# A minibinder against ribosomal protein L1

The target is 50S ribosomal protein L1 from an archaeon of the DPANN group, possibly a single domain of it. Its binding site comprises a helical stretch, an adjoining loop rich in nonpolar side chains, and nearby loop and strand residues. The binder is an 83-residue helical protein.

Target sequence: MKLKEALEELRKGKERKFEQSVDLIINLRAINMKKDQLNVVVKLPNKFREKKVCGFLTEKSPLVKTITEPEFKKYSEKNALKNLVKEFDYFIAAGKLMPKVATNFGKVLGPVGKMPSPQLGVLMQENEQAIKETLDKIATSLKIRLKEASIKVIIGKEKMEDEKLIENIKEVYKTIENALPKKKDNVKNVMIKLTMSKPLKVEVA

Starting binder: SLKQLFIAAIIEFMREENLEVAAKMLKEFIDQYVKSEEFFQKALKSLKELKRRGVDLGNEKDMEIAMKVADKLYEEFIKLLNQ

The two are predicted to dock like this:
């Protein structure tokens, strides 16, 4: 089934009181789960939601919730840190603070995949333009980790135009295919679904 | 600064439990700036040794050890970059 046809079929489903997400499912084969660990960042052509970002910065910024170095002990306490992780989707940090961020927060942020990285979220400069650029990059990025023989990732919202959803699906698929050890040969099938629907098998070409 | 990004890449390596993933991330970072297989292998060896010794970044003394290694590696990294 082609992507456009599958999207049209998905839209015939039951109307919900909330806007559903569009999920891309890539089922894999011939994957060694011990060796073939992947952690990729995909730049989406079409963003679909705002992300809540918190910054570990040397000075407070009006652009982002800021935690400064004197506040690290307060926010590294178990309950405070648990609340930070629940409230914020992404964390950014001034590069010079990264050792202290890792020491104070890394034990909790690391396992959940929210530690700032040099690829996304570590700032060389803390000026307004640098923060804006990083926030824009985060808004268009999708982080994908290979944890099982099936990759499930949200690539958009139900109300997005089909063409924009198709662009996101193709970009995510191509990036994952290129990152796999055997490329296309590791792909068993590809499916799309809405949150509350059955998945439909699709062709991504 | 670039040194700060380099240190962040070292921290990312040290926190990653899967050595193959860690090595790939380190190589991708280094290759953005300097395409030197020799430097990559030297950095990889040094950081693997820190992991084998049980260096824990949640411990301030261990972080200091890791940062000394990172500083030494950065000095070589910047020399190659400036060639």

All structures and outcomes here are computed predictions, and real binding may differ.

## Round 1: Q4M and L5F

Both substitutions fall in the binder's first helix, where Q4 rests against target G95 and K96, and L5 against target P118, V122 and M124. The pair is predicted to be severely damaging, leaving no reliable binding mode. A rigid phenyl ring may fit poorly in leucine's place, although methionine could also contribute.

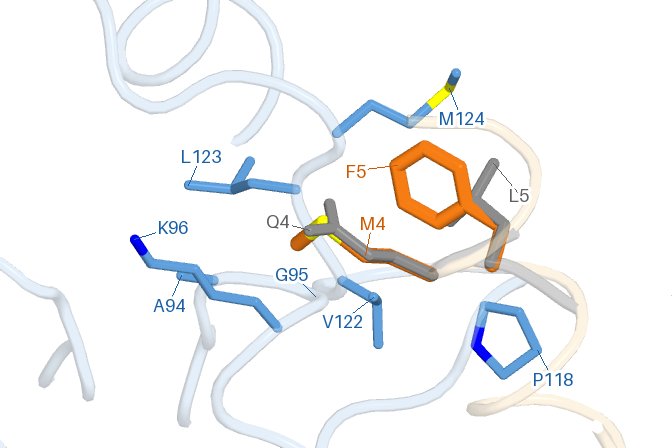
Q4M and L5F overlaid on the earlier pose near target G95, K96, P118, V122 and M124, with old side chains gray, new ones orange and target residues blue. Dashes in these pictures mark polar contacts in a single prediction; only those that persist from model to model count as bonds in the text.

## Round 2: A8D and E12F

Further along helix 1, A8 meets target P118 and V122, while E12 grazes target S117 and P118. Heavy damage is predicted, and the binder cannot be placed with confidence. Burying aspartate's charge against nonpolar residues is a plausible cause, but its effect is not separated from that of phenylalanine.

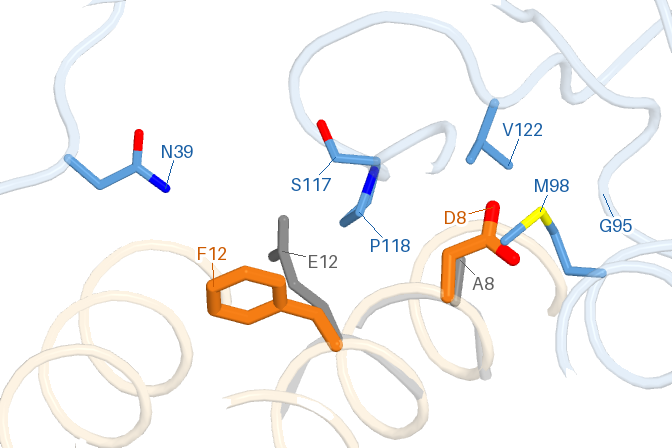
A8D and E12F overlaid on the earlier pose near target M98, S117, P118 and V122.

## Round 3: L5Y

Tyrosine alone replaces the leucine lying against target P118, V122 and M124. This is predicted to be damaging. Y5 keeps V122 and M124 but loses P118, and a new salt bridge from binder E16 to target R145 does not compensate. The flat ring probably follows this surface less well than branched leucine.

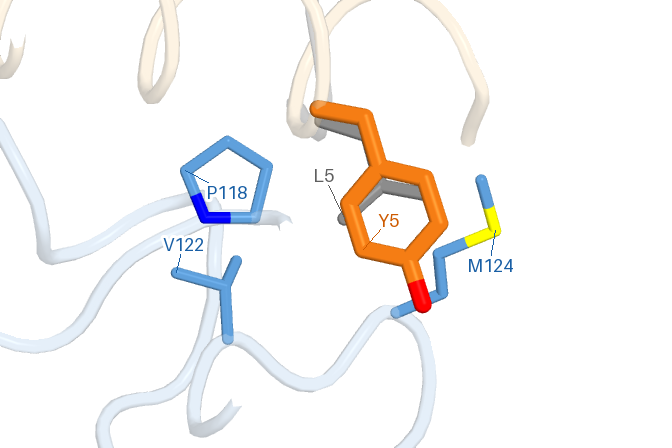
L5Y beside target P118, V122 and M124.

## Round 4: L5V

The same leucine, set against the target's nonpolar loop, is shortened to valine. The change is predicted to be strongly damaging, with no dependable pose. Hydrophobicity alone appears insufficient: valine has less reach, and its branching near the backbone suits a helix less well.

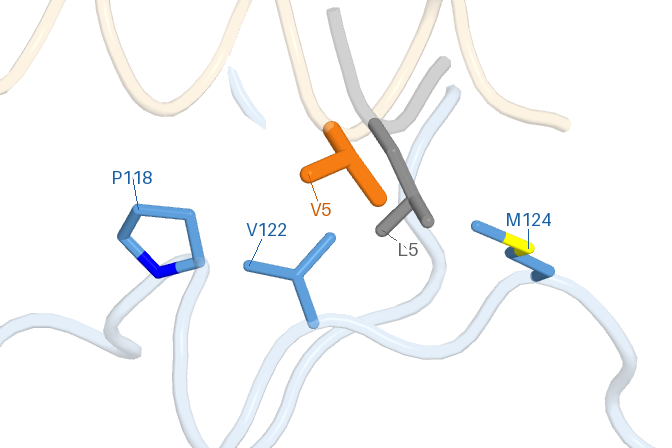
L5V beside target P118, V122 and M124.

## Round 5: L5K and M63Q

Lysine replaces L5 at target P118, V122 and M124, and glutamine replaces M63, which reaches from helix 4 to target P99. Together they are predicted to be very damaging, and the binder's position becomes uncertain. Both put polar groups into nonpolar contacts, so either could be responsible.

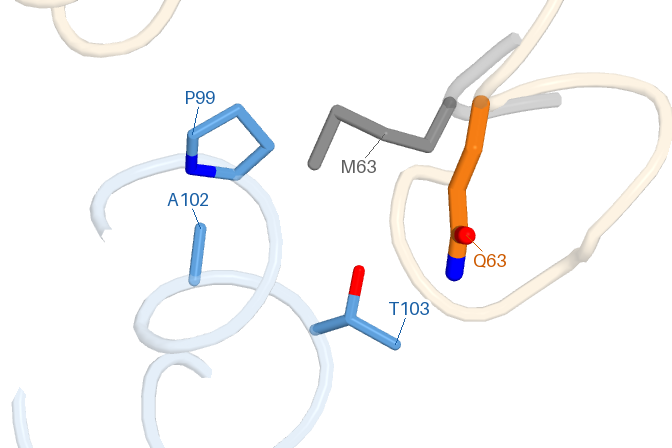
M63Q overlaid on the earlier pose near target P99, A102 and T103.

## Round 6: Q4D and A66F

Binder Q4 lies against target G95 and K96, whereas A66 in helix 4 has no consistent target contact. The combination is predicted to be advantageous and becomes the best design so far. D4 keeps the same neighbours, and F66 remains out of steady contact. Binder A8 gains target M98, and binder E16 forms a salt bridge with target R145.

Aspartate may suit both the nearby lysine and the positive end of the helix dipole, while phenylalanine may firm up the binder's own core. Neither can be credited alone.

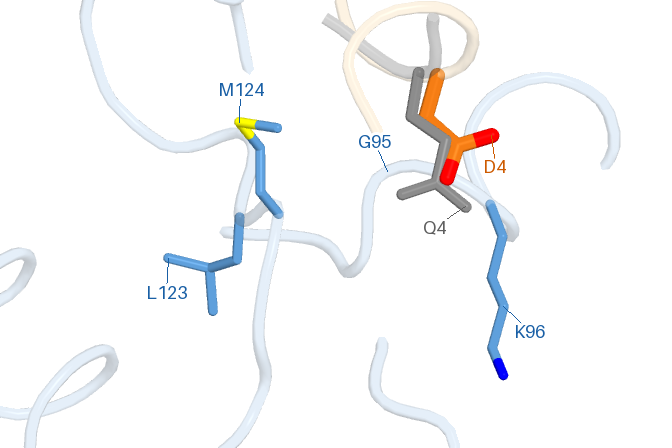
Q4D beside target G95, K96, L123 and M124.

## Round 7: L5N and E20K

Binder L5 now contacts target V122 and M124, and E20 in helix 2 brushes target K35. Substituting both is predicted to be severely damaging, and no convincing complex emerges. Asparagine probably weakens the hydrophobic contact, and the new lysine may be repelled by K35.

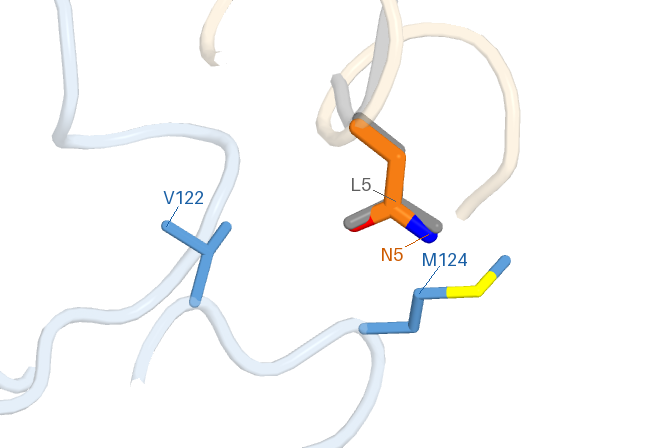
L5N overlaid on the earlier pose near target V122 and M124.

## Round 8: A8L

The methyl group of binder A8 sits among target M98, P118 and V122. Enlarging it to leucine is predicted to be highly damaging, leaving the binding mode unresolved. Since leucine is also nonpolar, size is the likely problem: the helix seems to approach too closely to admit it.

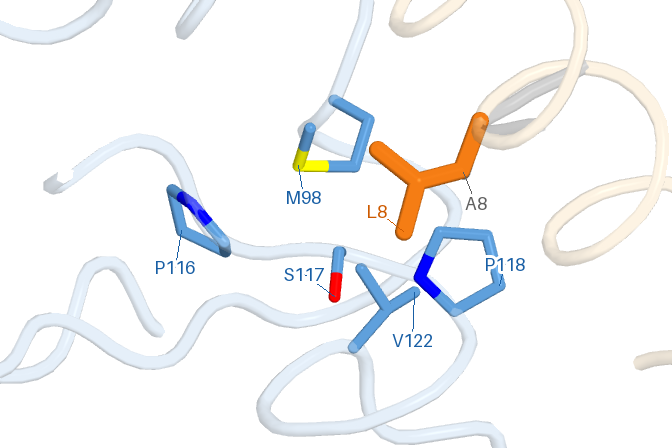
A8L overlaid on the earlier pose near target M98, P118 and V122.

## Round 9: E60Q and M63P

In helix 4, E60 lightly touches target T103, and M63 lies against target P99. The prediction for this pair is strongly damaging, with no trustworthy pose. Proline is the likelier cause, because it removes methionine's reach and a helical backbone hydrogen bond, but E60Q is not tested separately.

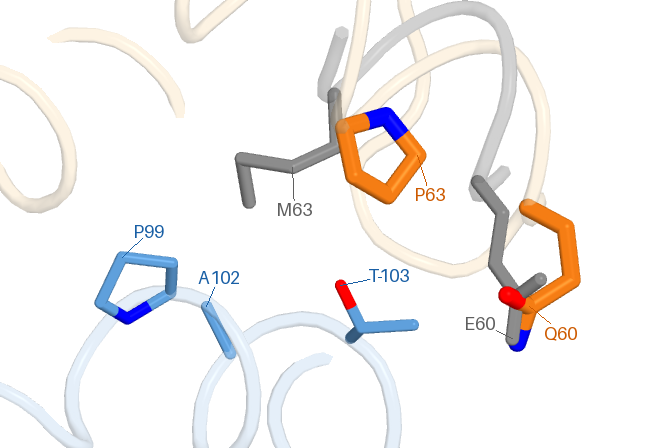
M63P and E60Q near target P99, A102 and T103.

## Round 10: S1F

The binder's N-terminal serine makes only glancing contact with target M124. Phenylalanine here is predicted to be very damaging, even though F1 settles against M124. The contacts do not explain the loss, though serine's ability to cap the start of a helix may matter.

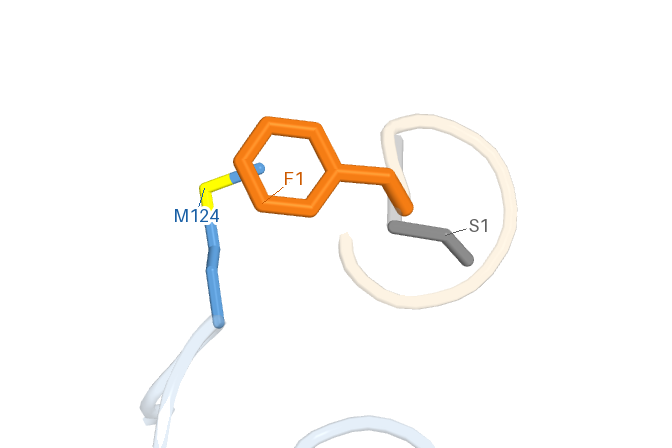
S1F beside target M124.

## Round 11: E12Q

Binder E12, at the fringe of target S117 and P118, exchanges its carboxylate for an amide. This is predicted to be advantageous, and Q12 joins D4 and F66 in the best design so far. It lies against P118 and hydrogen-bonds to target Q119. A neutral amide is probably easier to bury partly beside proline, and it can donate hydrogen bonds as well as accept them.

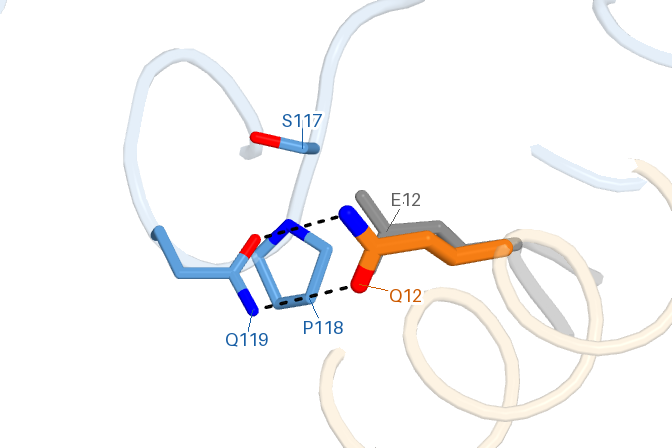
E12Q beside target S117, P118 and Q119.

## Round 12: G58W

Tryptophan replaces a glycine in the binder loop that skims target T103 and K107. Severe damage is predicted, and the binder has no well-defined placement. The indole may crowd the target helix or distort the loop, where neighbouring binder L57 makes a backbone hydrogen bond to T103.

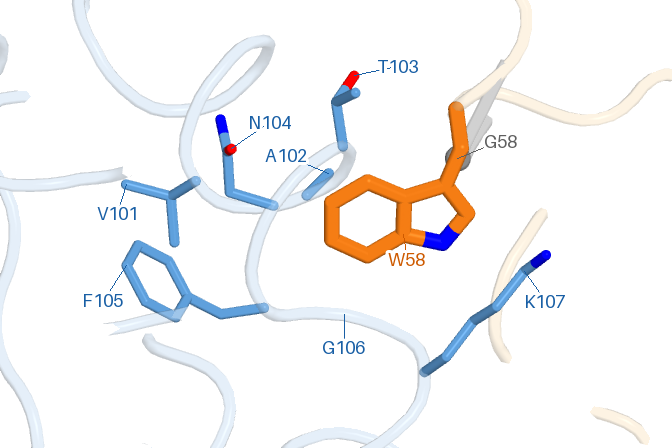
G58W overlaid on the earlier pose near target V101 through K107.

## Round 13: Q12Y and L57I

Binder Q12 engages target P118 and Q119, while L57 bonds through its backbone to target T103. The two substitutions are predicted to be strongly damaging. I57 retains its bond, and Y12 spreads over target M115, S117 and P118 but loses the bond to Q119.

Elsewhere, binder L5 loses target P118, and binder I11 loses target A102. The hydrogen bond from binder R15 moves from the backbone of target G106 to that of A102, while binder A9 and E17 gain target P118 and P111, respectively. This suggests that the ring displaces helix 1, although I57 may contribute.

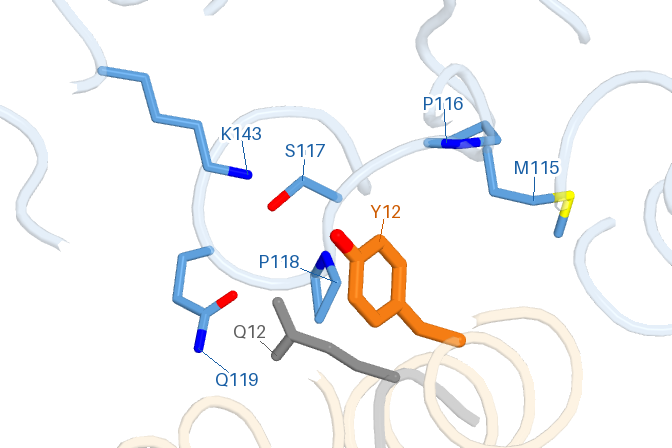
Q12Y beside target M115, S117, P118 and Q119.

## Round 14: R15F and E20Y

Binder R15 lies against target G106 and M115 and hydrogen-bonds to the G106 backbone, while E20 just reaches target K35. Aromatic rings at both positions are predicted to be advantageous, and both enter the best design so far.

F15 gives up the hydrogen bond but covers target A102, G106 and M115, and Y20 rests against target K34 and K35. Alanine and glycine probably leave a shallow nonpolar surface for phenylalanine, while lysine's methylene groups offer tyrosine a platform. The share due to each is unknown.

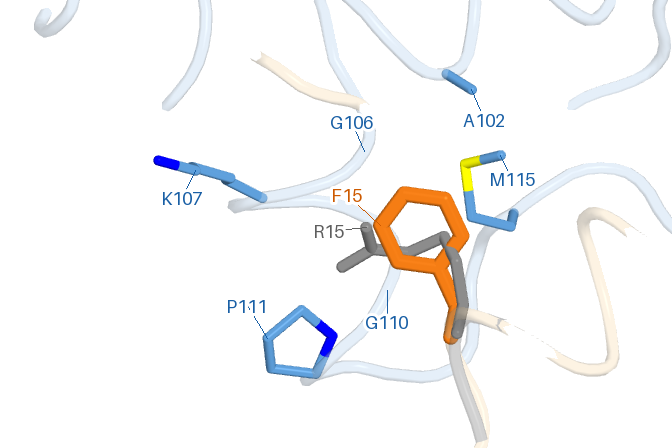
R15F beside target A102, G106, G110 and M115.

## Round 15: D4Y and Q12E

Tyrosine replaces D4 beside target G95 and K96, and Q12, the partner of target P118 and Q119, reverts to glutamate. The pair is predicted to be tolerated, with essentially no change, and is not carried forward. Y4 keeps the same neighbours, while E12 loses the hydrogen bond and only grazes target S117 and P118. Given round 11, tyrosine may be offsetting a loss at position 12. In either case, a negative charge at position 4 seems dispensable.

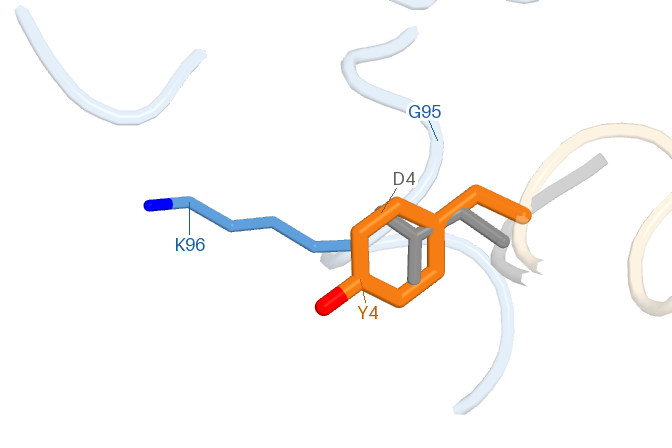
D4Y beside target G95 and K96.

## Round 16: L5T and A9G

In helix 1, L5 now rests on target P118 and V122, and A9 lightly contacts P118. Shortening both is predicted to be damaging. T5 only brushes target P118 and M124, G9 stays marginal, and binder Q12 loses its hold on P118 and Q119. Reduced nonpolar bulk and a less stable helix may both play a part.

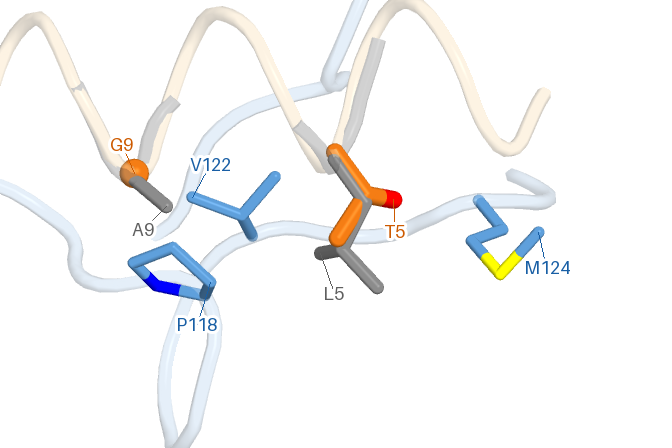
L5T and A9G near target P118, V122 and M124.

## Round 17: G58S

Serine replaces the loop glycine at the edge of target T103. The substitution is predicted to be tolerated but neutral, so the best design so far keeps glycine. S58 makes faint contact with target T103 and K107. Read alongside round 12, this suggests room for a small side chain.

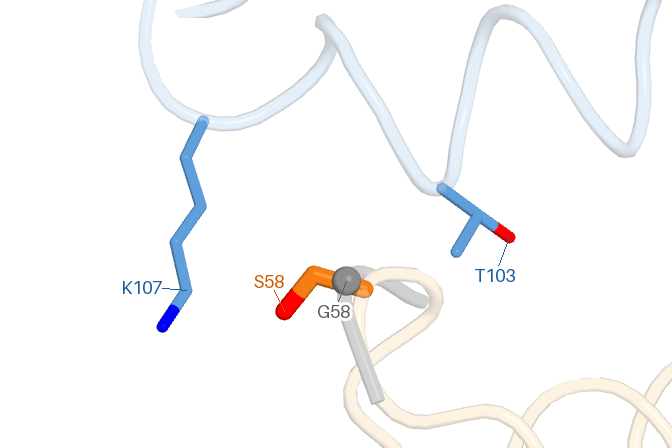
G58S beside target T103 and K107.

## Round 18: D4N and I11M

Binder D4 adjoins target G95 and K96, and I11 sits against target M98, P99 and A102. Changing both is predicted to be highly damaging. N4 keeps its neighbours, whereas M11 retains M98 and P99 but loses A102. Since position 4 accommodates uncharged tyrosine, the loss of isoleucine's compact shape is the likelier cause, though it is not isolated.

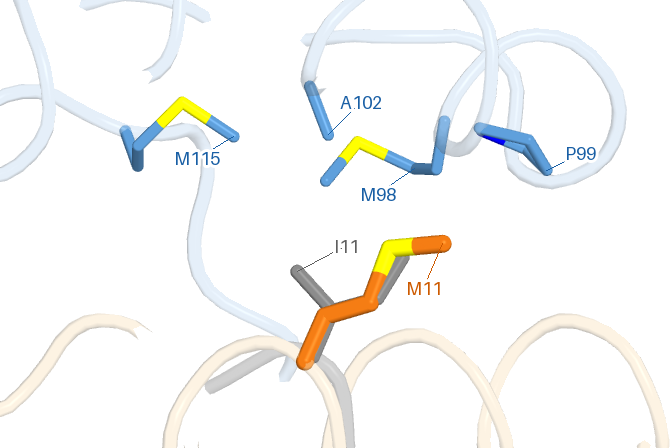
I11M beside target M98, P99, A102 and M115.

## What the predictions favor

The best design overall comes from round 14. It carries Q4D, E12Q, R15F, E20Y and A66F, and is predicted to be a large improvement on the start, with a confidently modelled interface.

Final binder: SLKDLFIAAIIQFMFEENLYVAAKMLKEFIDQYVKSEEFFQKALKSLKELKRRGVDLGNEKDMEIFMKVADKLYEEFIKLLNQ

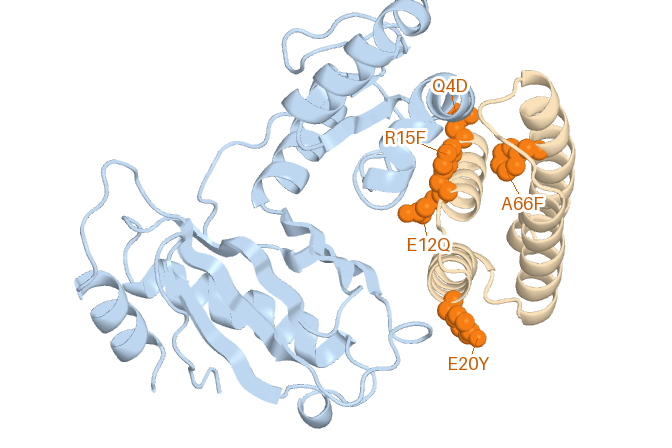
The final complex, with the target pale blue, the binder pale orange and side chains that differ from the start shown as orange spheres.

Helix 1 carries most of the interface. The predictions favor leucine at binder position 5 against target P118 and V122, a small alanine at 8, and isoleucine at 11 against target M98, P99 and A102. Glutamine at 12 supplies a hydrogen bond to target Q119. Phenylalanine at 15, over target A102, G106 and M115, is favored jointly with tyrosine at 20, beside target K34 and K35. Position 4 appears more permissive.

Around this core, binder M63 covers target P99, and the backbone of binder L57 bonds to target T103. Binder E16 and D56 form salt bridges with target R145 and K107, respectively, while binder N18 and V21 meet target Q37.

The predictions disfavor every replacement tried for binder L5, added bulk at 8 or 58, and phenylalanine at 1. Aromatic rings at 12 and polar residues or proline at 63 also look risky, although these appear only in paired substitutions.